The target is a FeoA family protein from Tautonia, one of a group of small proteins associated with bacterial ferrous iron uptake. Its binding site combines an exposed strand edge with a neighboring helix, forming a hydrophobic patch ringed by charged residues.

Target sequence: MSRRLSELSLGESATVTQVDATGDVGMRALEMGVIPGTVVKLVAIAPLGDPLVFELRGYRLSLRRSEAAAIEVASLV

Starting design, an 82-residue minibinder: MSKKEKEKLFDELFKEELNVFSELIKENPEITDINYIEIELKNGKEYLIPVPFKEYPEKSKEKYKREREILKKILELHDELQ

Structure prediction before any mutation:
């Protein structure tokens, strides 16, 4: 099933499947290594519920929920 | 480049990224939401890199372009140093 990166539960991993590069958010995410095939894990949620902190490619990246919502993922089985 | 030379360059690029980012925020004070990349190199040094996800106004276009170039180099060096 297709999901958005914003929909992960804390501790859950998923693989990026599609990033819409036509907007600033998608292009910027691609530049930061959020590309199809990348495994990402939600490792923290900031105290106010936003931003989310993801682990990928050996580093961590914070994304707002609205930004993560632009990134499609597939859940790991 | 040697591993030590890459680590020194990484540190220099980080400082340059901070400077350009600081200028971007100074020029655009209404922007309050900051995204971050957090990297720990194998030498134990930790970096918290502020990154813009926003489209800045035309007045900041050249600084934003420079920030993107610096960040690209930082992430390339991170991949090489892993």

The binder's first strand pairs with the target's strand at Arg60 and Ser62. Its second strand, the following loop and its second helix add contacts around target Arg28, Met32 and Tyr59.

All structures and outcomes here are computed predictions, not measurements. Each round makes substitutions in the best design so far, called the reference, and is compared with it.

## Round 1: H78F + D79E

Q: What happens with H78F + D79E, near the end of the binder's second helix?

A: The pair is computed to be favorable and becomes part of the reference. Phe78 rests against target Gly58 and Tyr59, as histidine did, and Glu79 keeps the salt bridge to target Arg57. A less polar ring may suit the tyrosine, and a longer acid may reach the arginine more easily, but neither effect is isolated.

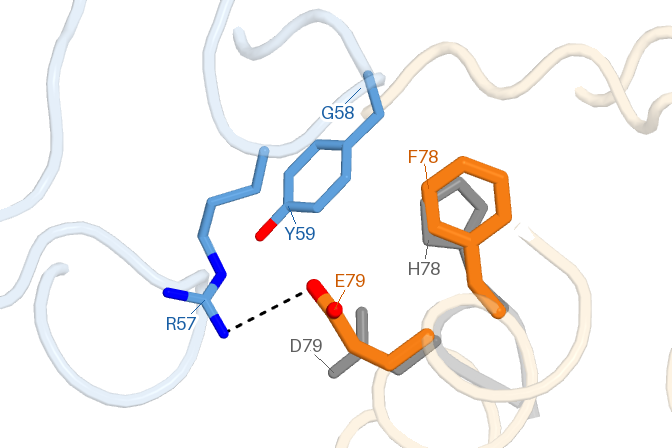
H78F + D79E with target Arg57, Gly58 and Tyr59; old side chains are gray, new ones orange and target residues blue. These views use one predicted model apiece and draw its polar contacts as dashes; the discussion ignores those that don't recur across predictions.

## Round 2: V51Q + E79D

Q: How does V51Q + E79D fare, putting an amide on the second strand and restoring the shorter acid?

A: This design is much less likely to bind, by the model. Gln51 keeps valine's contact with target Met32 and adds a hydrogen bond to target Arg28, while Asp79 still pairs with target Arg57. However, binder Asn35 loses its hydrogen bonds to target Ser62 and Arg64, suggesting a disturbed fit.

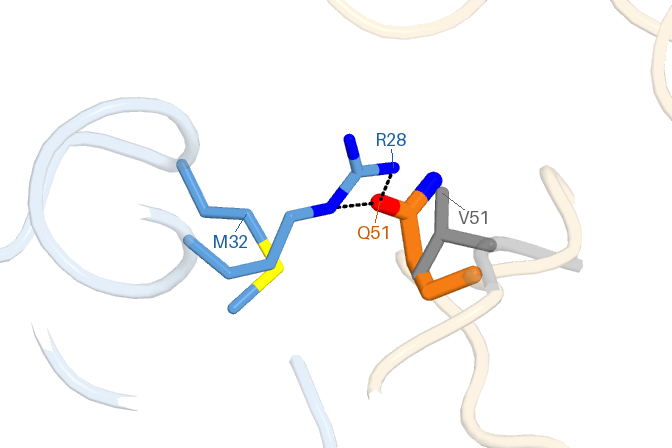
V51Q beside target Arg28 and Met32.

## Round 3: V51W

Q: What about a large aromatic ring at that position, V51W?

A: It is predicted to be severely damaging. Trp51 touches target Arg28 and Leu61 as well as Met32, and binder Leu71 gains contact with that methionine, but binder Asn35 loses its bond to target Arg64. The ring may be too bulky for the space valine fills.

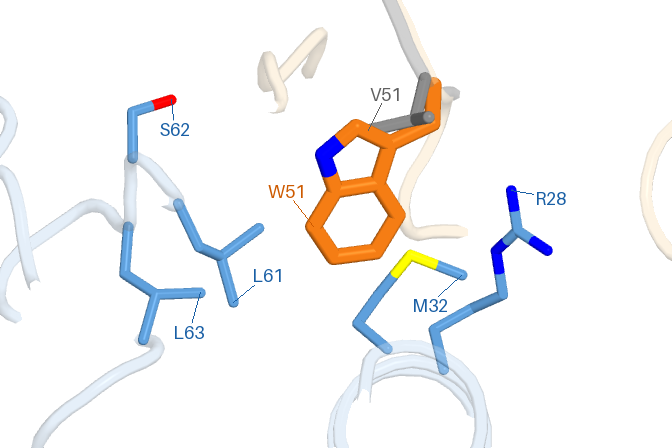
V51W with target Arg28, Met32 and Leu61 through Leu63.

## Round 4: N35R

Q: What does N35R do at the start of the first strand?

A: It is expected to reduce affinity. Asn35 hydrogen-bonds to the target's Ser62 backbone, Arg64 and Glu67. Arginine trades this network for a salt bridge to target Glu67 while lying against the target's positive Arg64, probably a poor exchange.

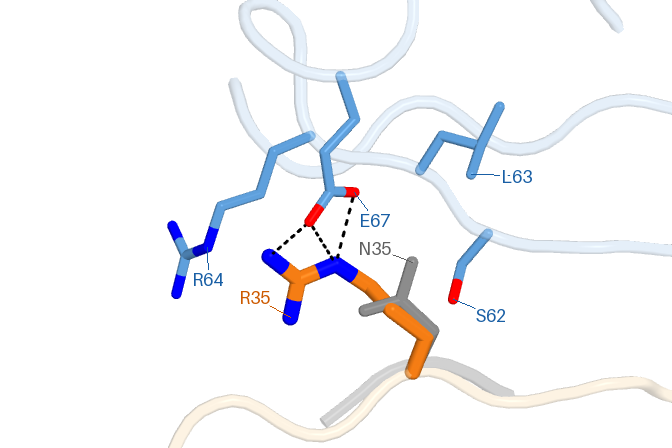
N35R near target Ser62, Arg64 and Glu67.

## Round 5: Y36P + I37V

Q: How does the pairing strand respond to Y36P + I37V?

A: The result is computed to be unfavorable. Pro36 keeps only one of two hydrogen bonds to target Ser62, consistent with proline's lack of a backbone NH. Val37 still meets target Tyr59 but loses isoleucine's contact with target Met32. Either loss could be responsible.

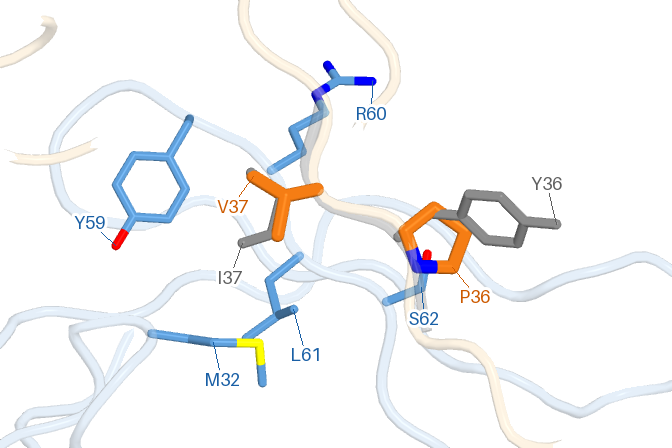
Y36P + I37V with target Met32 and Tyr59 through Ser62.

## Round 6: I39L + Q82L

Q: What follows from I39L + Q82L, in the first strand and at the binder's tail?

A: Binding becomes far less likely, by the model. In the reference, Ile39 lies against target Tyr59 and Gln82 hydrogen-bonds to the backbone of target Arg57. The variant cannot be placed reliably on the target, so its contacts are unknown and neither substitution can be singled out.

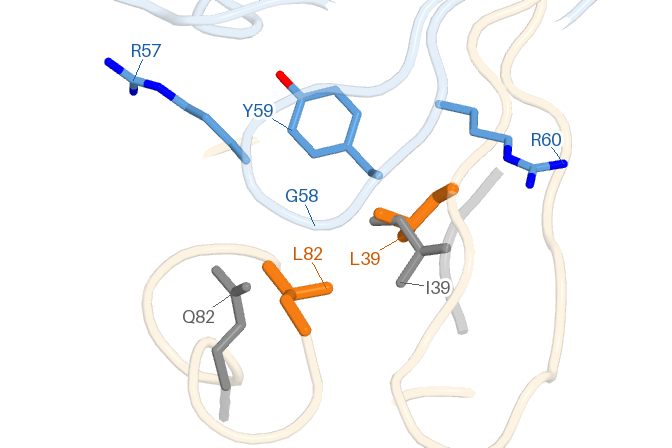
I39L + Q82L with target Arg57 through Arg60.

## Round 7: I34E + V51D

Q: What is the effect of adding two acids with I34E + V51D?

A: They are predicted to be highly damaging, and no dependable bound arrangement emerges. Ile34, in a loop, normally bonds through its backbone to target Arg64, and Val51 covers target Met32. Burying a charge against methionine is a plausible cost, though Glu34 may contribute.

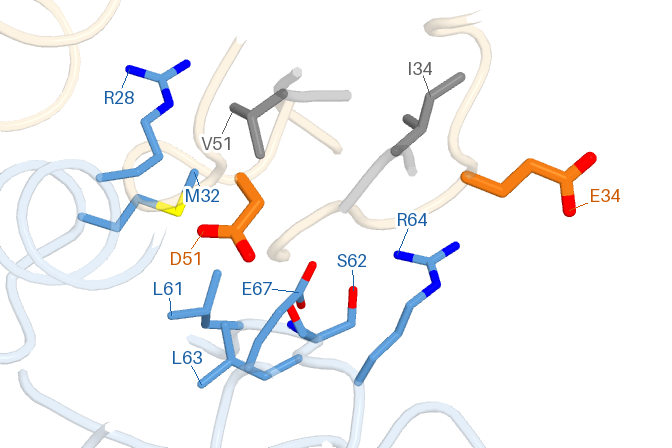
I34E + V51D laid onto the reference pose, with target Arg28, Met32 and Arg64.

## Round 8: F53L + Q82K

Q: How does F53L + Q82K turn out, changing the loop after the second strand and the tail?

A: The pair is expected to reduce affinity sharply. Phe53 spans target Val25, Arg28, Met32, Leu63 and Glu67, whereas leucine no longer reaches Val25 or Leu63. Binder Asn35 also loses its bond to target Arg64. Because Lys82 preserves the bond to target Arg57's backbone, the missing ring is the likelier cause.

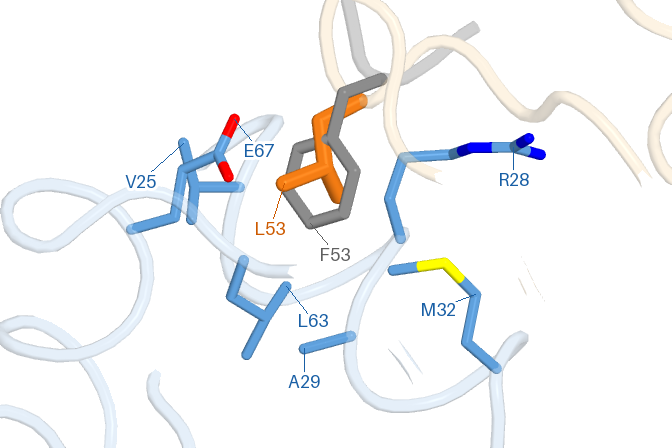
F53L among target Val25, Arg28, Ala29, Met32, Leu63 and Glu67.

## Round 9: I39R

Q: What does a positive charge in the first strand, I39R, bring?

A: It is computed to be strongly unfavorable. The isoleucine that leaned on target Tyr59 is gone, and the binder's placement becomes uncertain. A long, charged side chain may be a poor substitute for compact hydrophobic packing, especially near target Arg57 and Arg60.

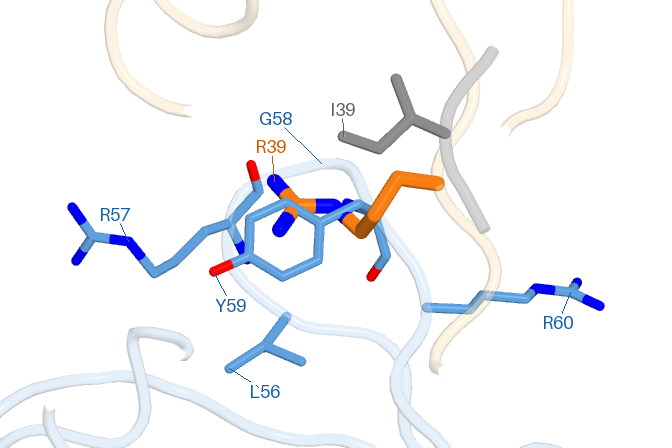
I39R laid onto the reference pose, with target Arg57, Tyr59 and Arg60.

## Round 10: N35S + P52N

Q: Where do two small polar residues, N35S + P52N, leave the design?

A: They are predicted to be tolerated, with little change, and the reference stays as it is. Ser35 keeps the bond to target Ser62's backbone but drops those to target Arg64 and Glu67. In the loop, Asn52 makes the same backbone bond to target Arg28 as proline. The dropped bonds seem dispensable, unless Asn52 compensates.

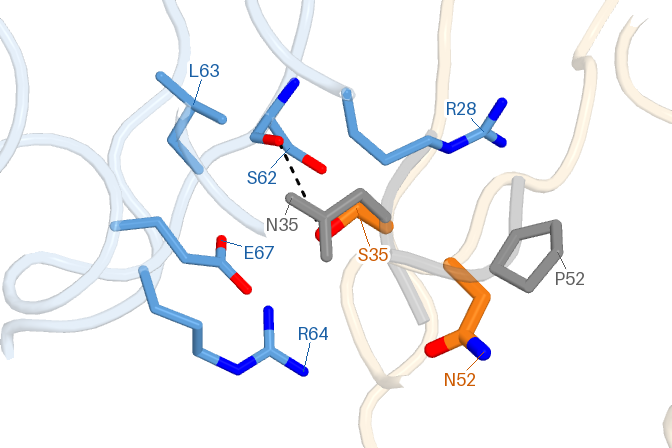
N35S + P52N with target Arg28, Ser62, Arg64 and Glu67.

## Round 11: E67R

Q: What happens when E67R reverses a charge on the binder's second helix?

A: The model makes this design less likely to bind. Binder Glu67 forms a salt bridge with target Arg28, and arginine puts a like charge there instead. New bridges from binder Arg67 to target Glu31 and from binder Glu55 to target Arg28 apparently do not repay the loss.

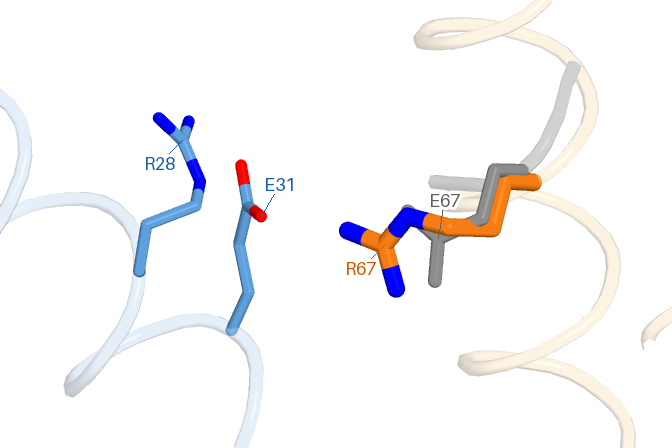
E67R with target Arg28 and Glu31.

## Round 12: I39W

Q: How does an aromatic residue in the first strand, I39W, compare?

A: A large reduction in affinity is expected. Tryptophan contacts target Tyr59 just as isoleucine does, so the contacts do not explain the result. Together with the leucine and arginine variants, it suggests that this position depends on isoleucine's compact, strand-favoring shape.

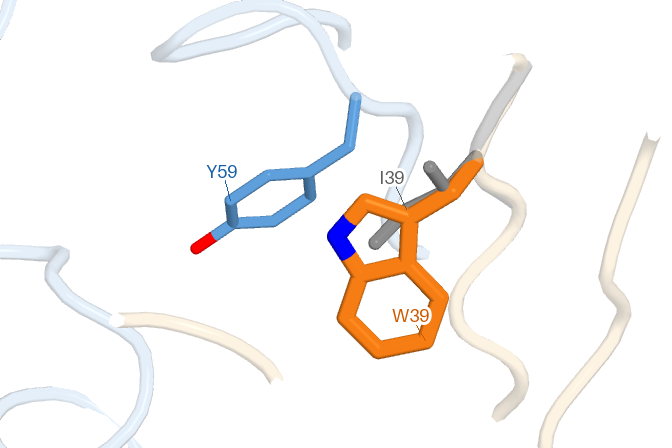
I39W beside target Tyr59.

## Round 13: E55N

Q: What comes of removing a loop charge with E55N?

A: The substitution is computed to be about neutral and is not kept. Glu55 only grazes target Asp24, while asparagine sits against it and forms a hydrogen bond. A bond at the rim may be worth little because water competes for it.

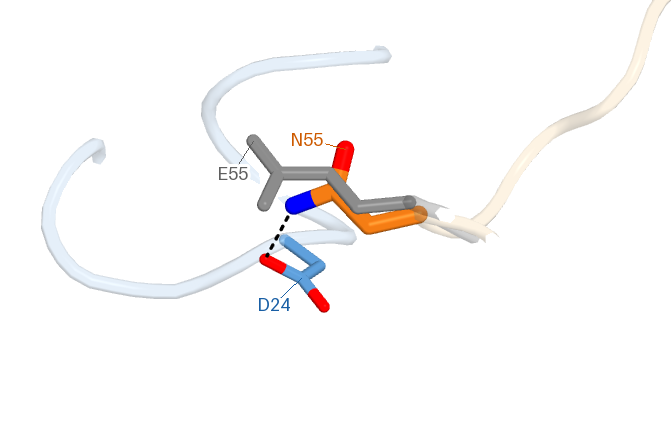
E55N beside target Asp24.

## Round 14: P52S

Q: What does P52S do in the same loop?

A: It is predicted to be advantageous and is carried into the reference. Serine keeps proline's backbone hydrogen bond to target Arg28, so no new contact at this position explains the gain. The loop may settle more comfortably with serine, although asparagine, tried alongside N35S, brought no such benefit.

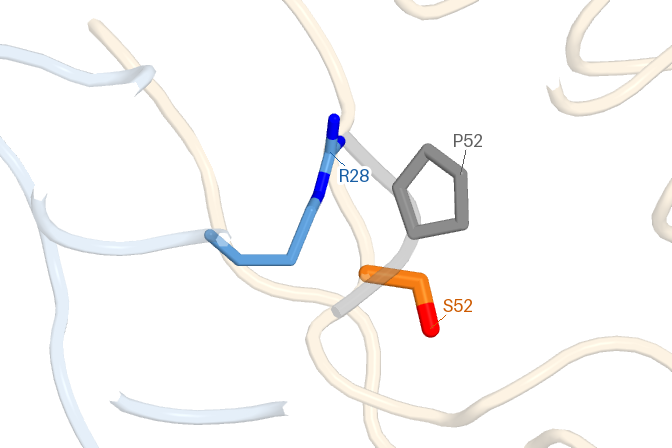
P52S beside target Arg28.

## Round 15: N35D

Q: How does the first strand take an amide-to-acid swap, N35D?

A: The swap is computed to be unfavorable. Asp35 still touches target Ser62 but loses asparagine's hydrogen bonds and sits near the negative target Glu67. Binder Arg68 gains packing against target Glu31, evidently not enough. With target Arg64 and Glu67 both nearby, either charge at binder position 35 probably meets repulsion.

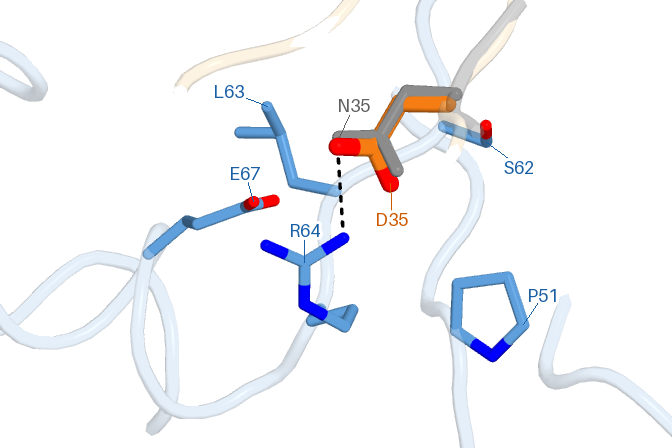
N35D with target Ser62, Arg64 and Glu67.

## Round 16: Y64W + R68N

Q: What results from Y64W + R68N on the second helix?

A: Affinity is expected to fall. Trp64 lies against target Arg28, as tyrosine did. Asn68 replaces a like-charge approach to that arginine with a hydrogen bond, but gives up the salt bridge to target Glu31. Binder Ile37 also loses contact with target Leu61. These losses may matter, though the two substitutions cannot be separated.

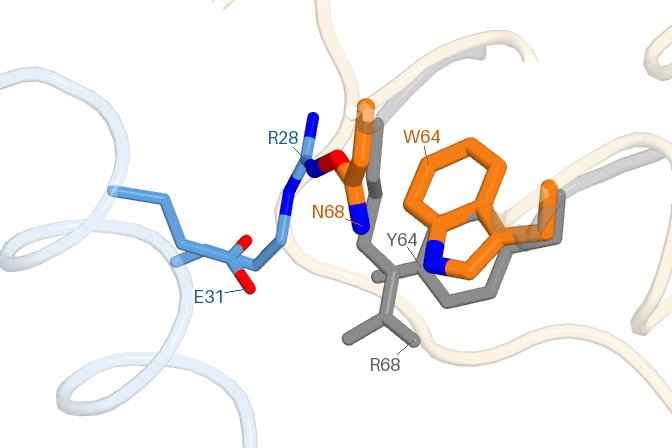
Y64W + R68N with target Arg28 and Glu31.

## Round 17: I37T + E67P

Q: How does I37T + E67P play out, across the first strand and second helix?

A: The combination is predicted to be very damaging. Thr37 keeps contact with target Met32 and bonds to target Arg60's backbone, but loses target Tyr59 and Leu61; binder Phe53 now touches that leucine. Pro67 forfeits the salt bridge to target Arg28 and may distort the helix. Both substitutions could contribute.

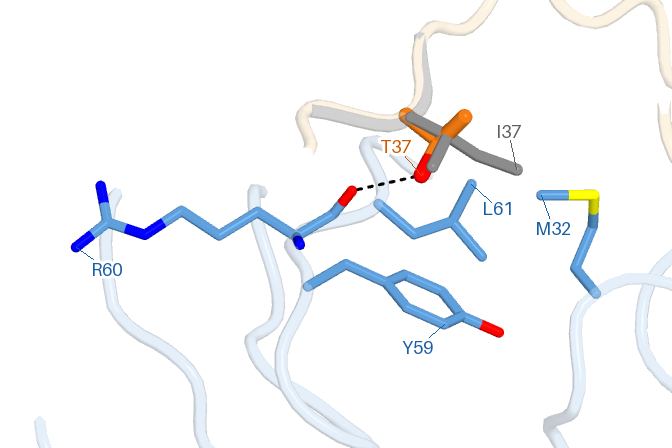
I37T with target Met32, Tyr59, Arg60 and Leu61.

## What the target wants

The best design carries P52S + H78F + D79E and is, by the model, far more likely to bind than the start, with a confidently predicted interface.

Final sequence: MSKKEKEKLFDELFKEELNVFSELIKENPEITDINYIEIELKNGKEYLIPVSFKEYPEKSKEKYKREREILKKILELFEELQ

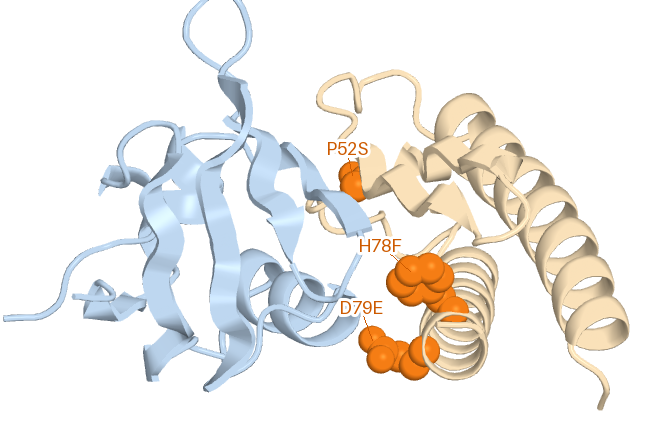
The final complex, with the target pale blue, the binder pale orange and the side chains changed from the start as orange spheres.

The predictions favor a binder strand whose Tyr36 and Glu38 backbones pair with target Ser62 and Arg60, supported by closely fitted hydrophobic side chains. Binder Ile37, Ile39, Val51 and Leu75 cover target Met32, Tyr59 and Leu61, while the ring of Phe53 reaches from target Val25 to Leu63. Compact, branched residues are preferred at binder positions 37, 39 and 51. Variants with bulkier, polar or charged residues there fare worse, even when they add contacts, as do those with proline in the pairing strand or second helix.

Around this core, the predictions favor complementary charges: binder Glu67 with target Arg28, binder Arg68 with target Glu31, and binder Glu79 with target Arg57, the last accompanied by Phe78 against target Tyr59. Serine is the preferred residue among those tried at binder position 52, and position 55 appears more forgiving. Binder position 35 is best kept small, polar and uncharged.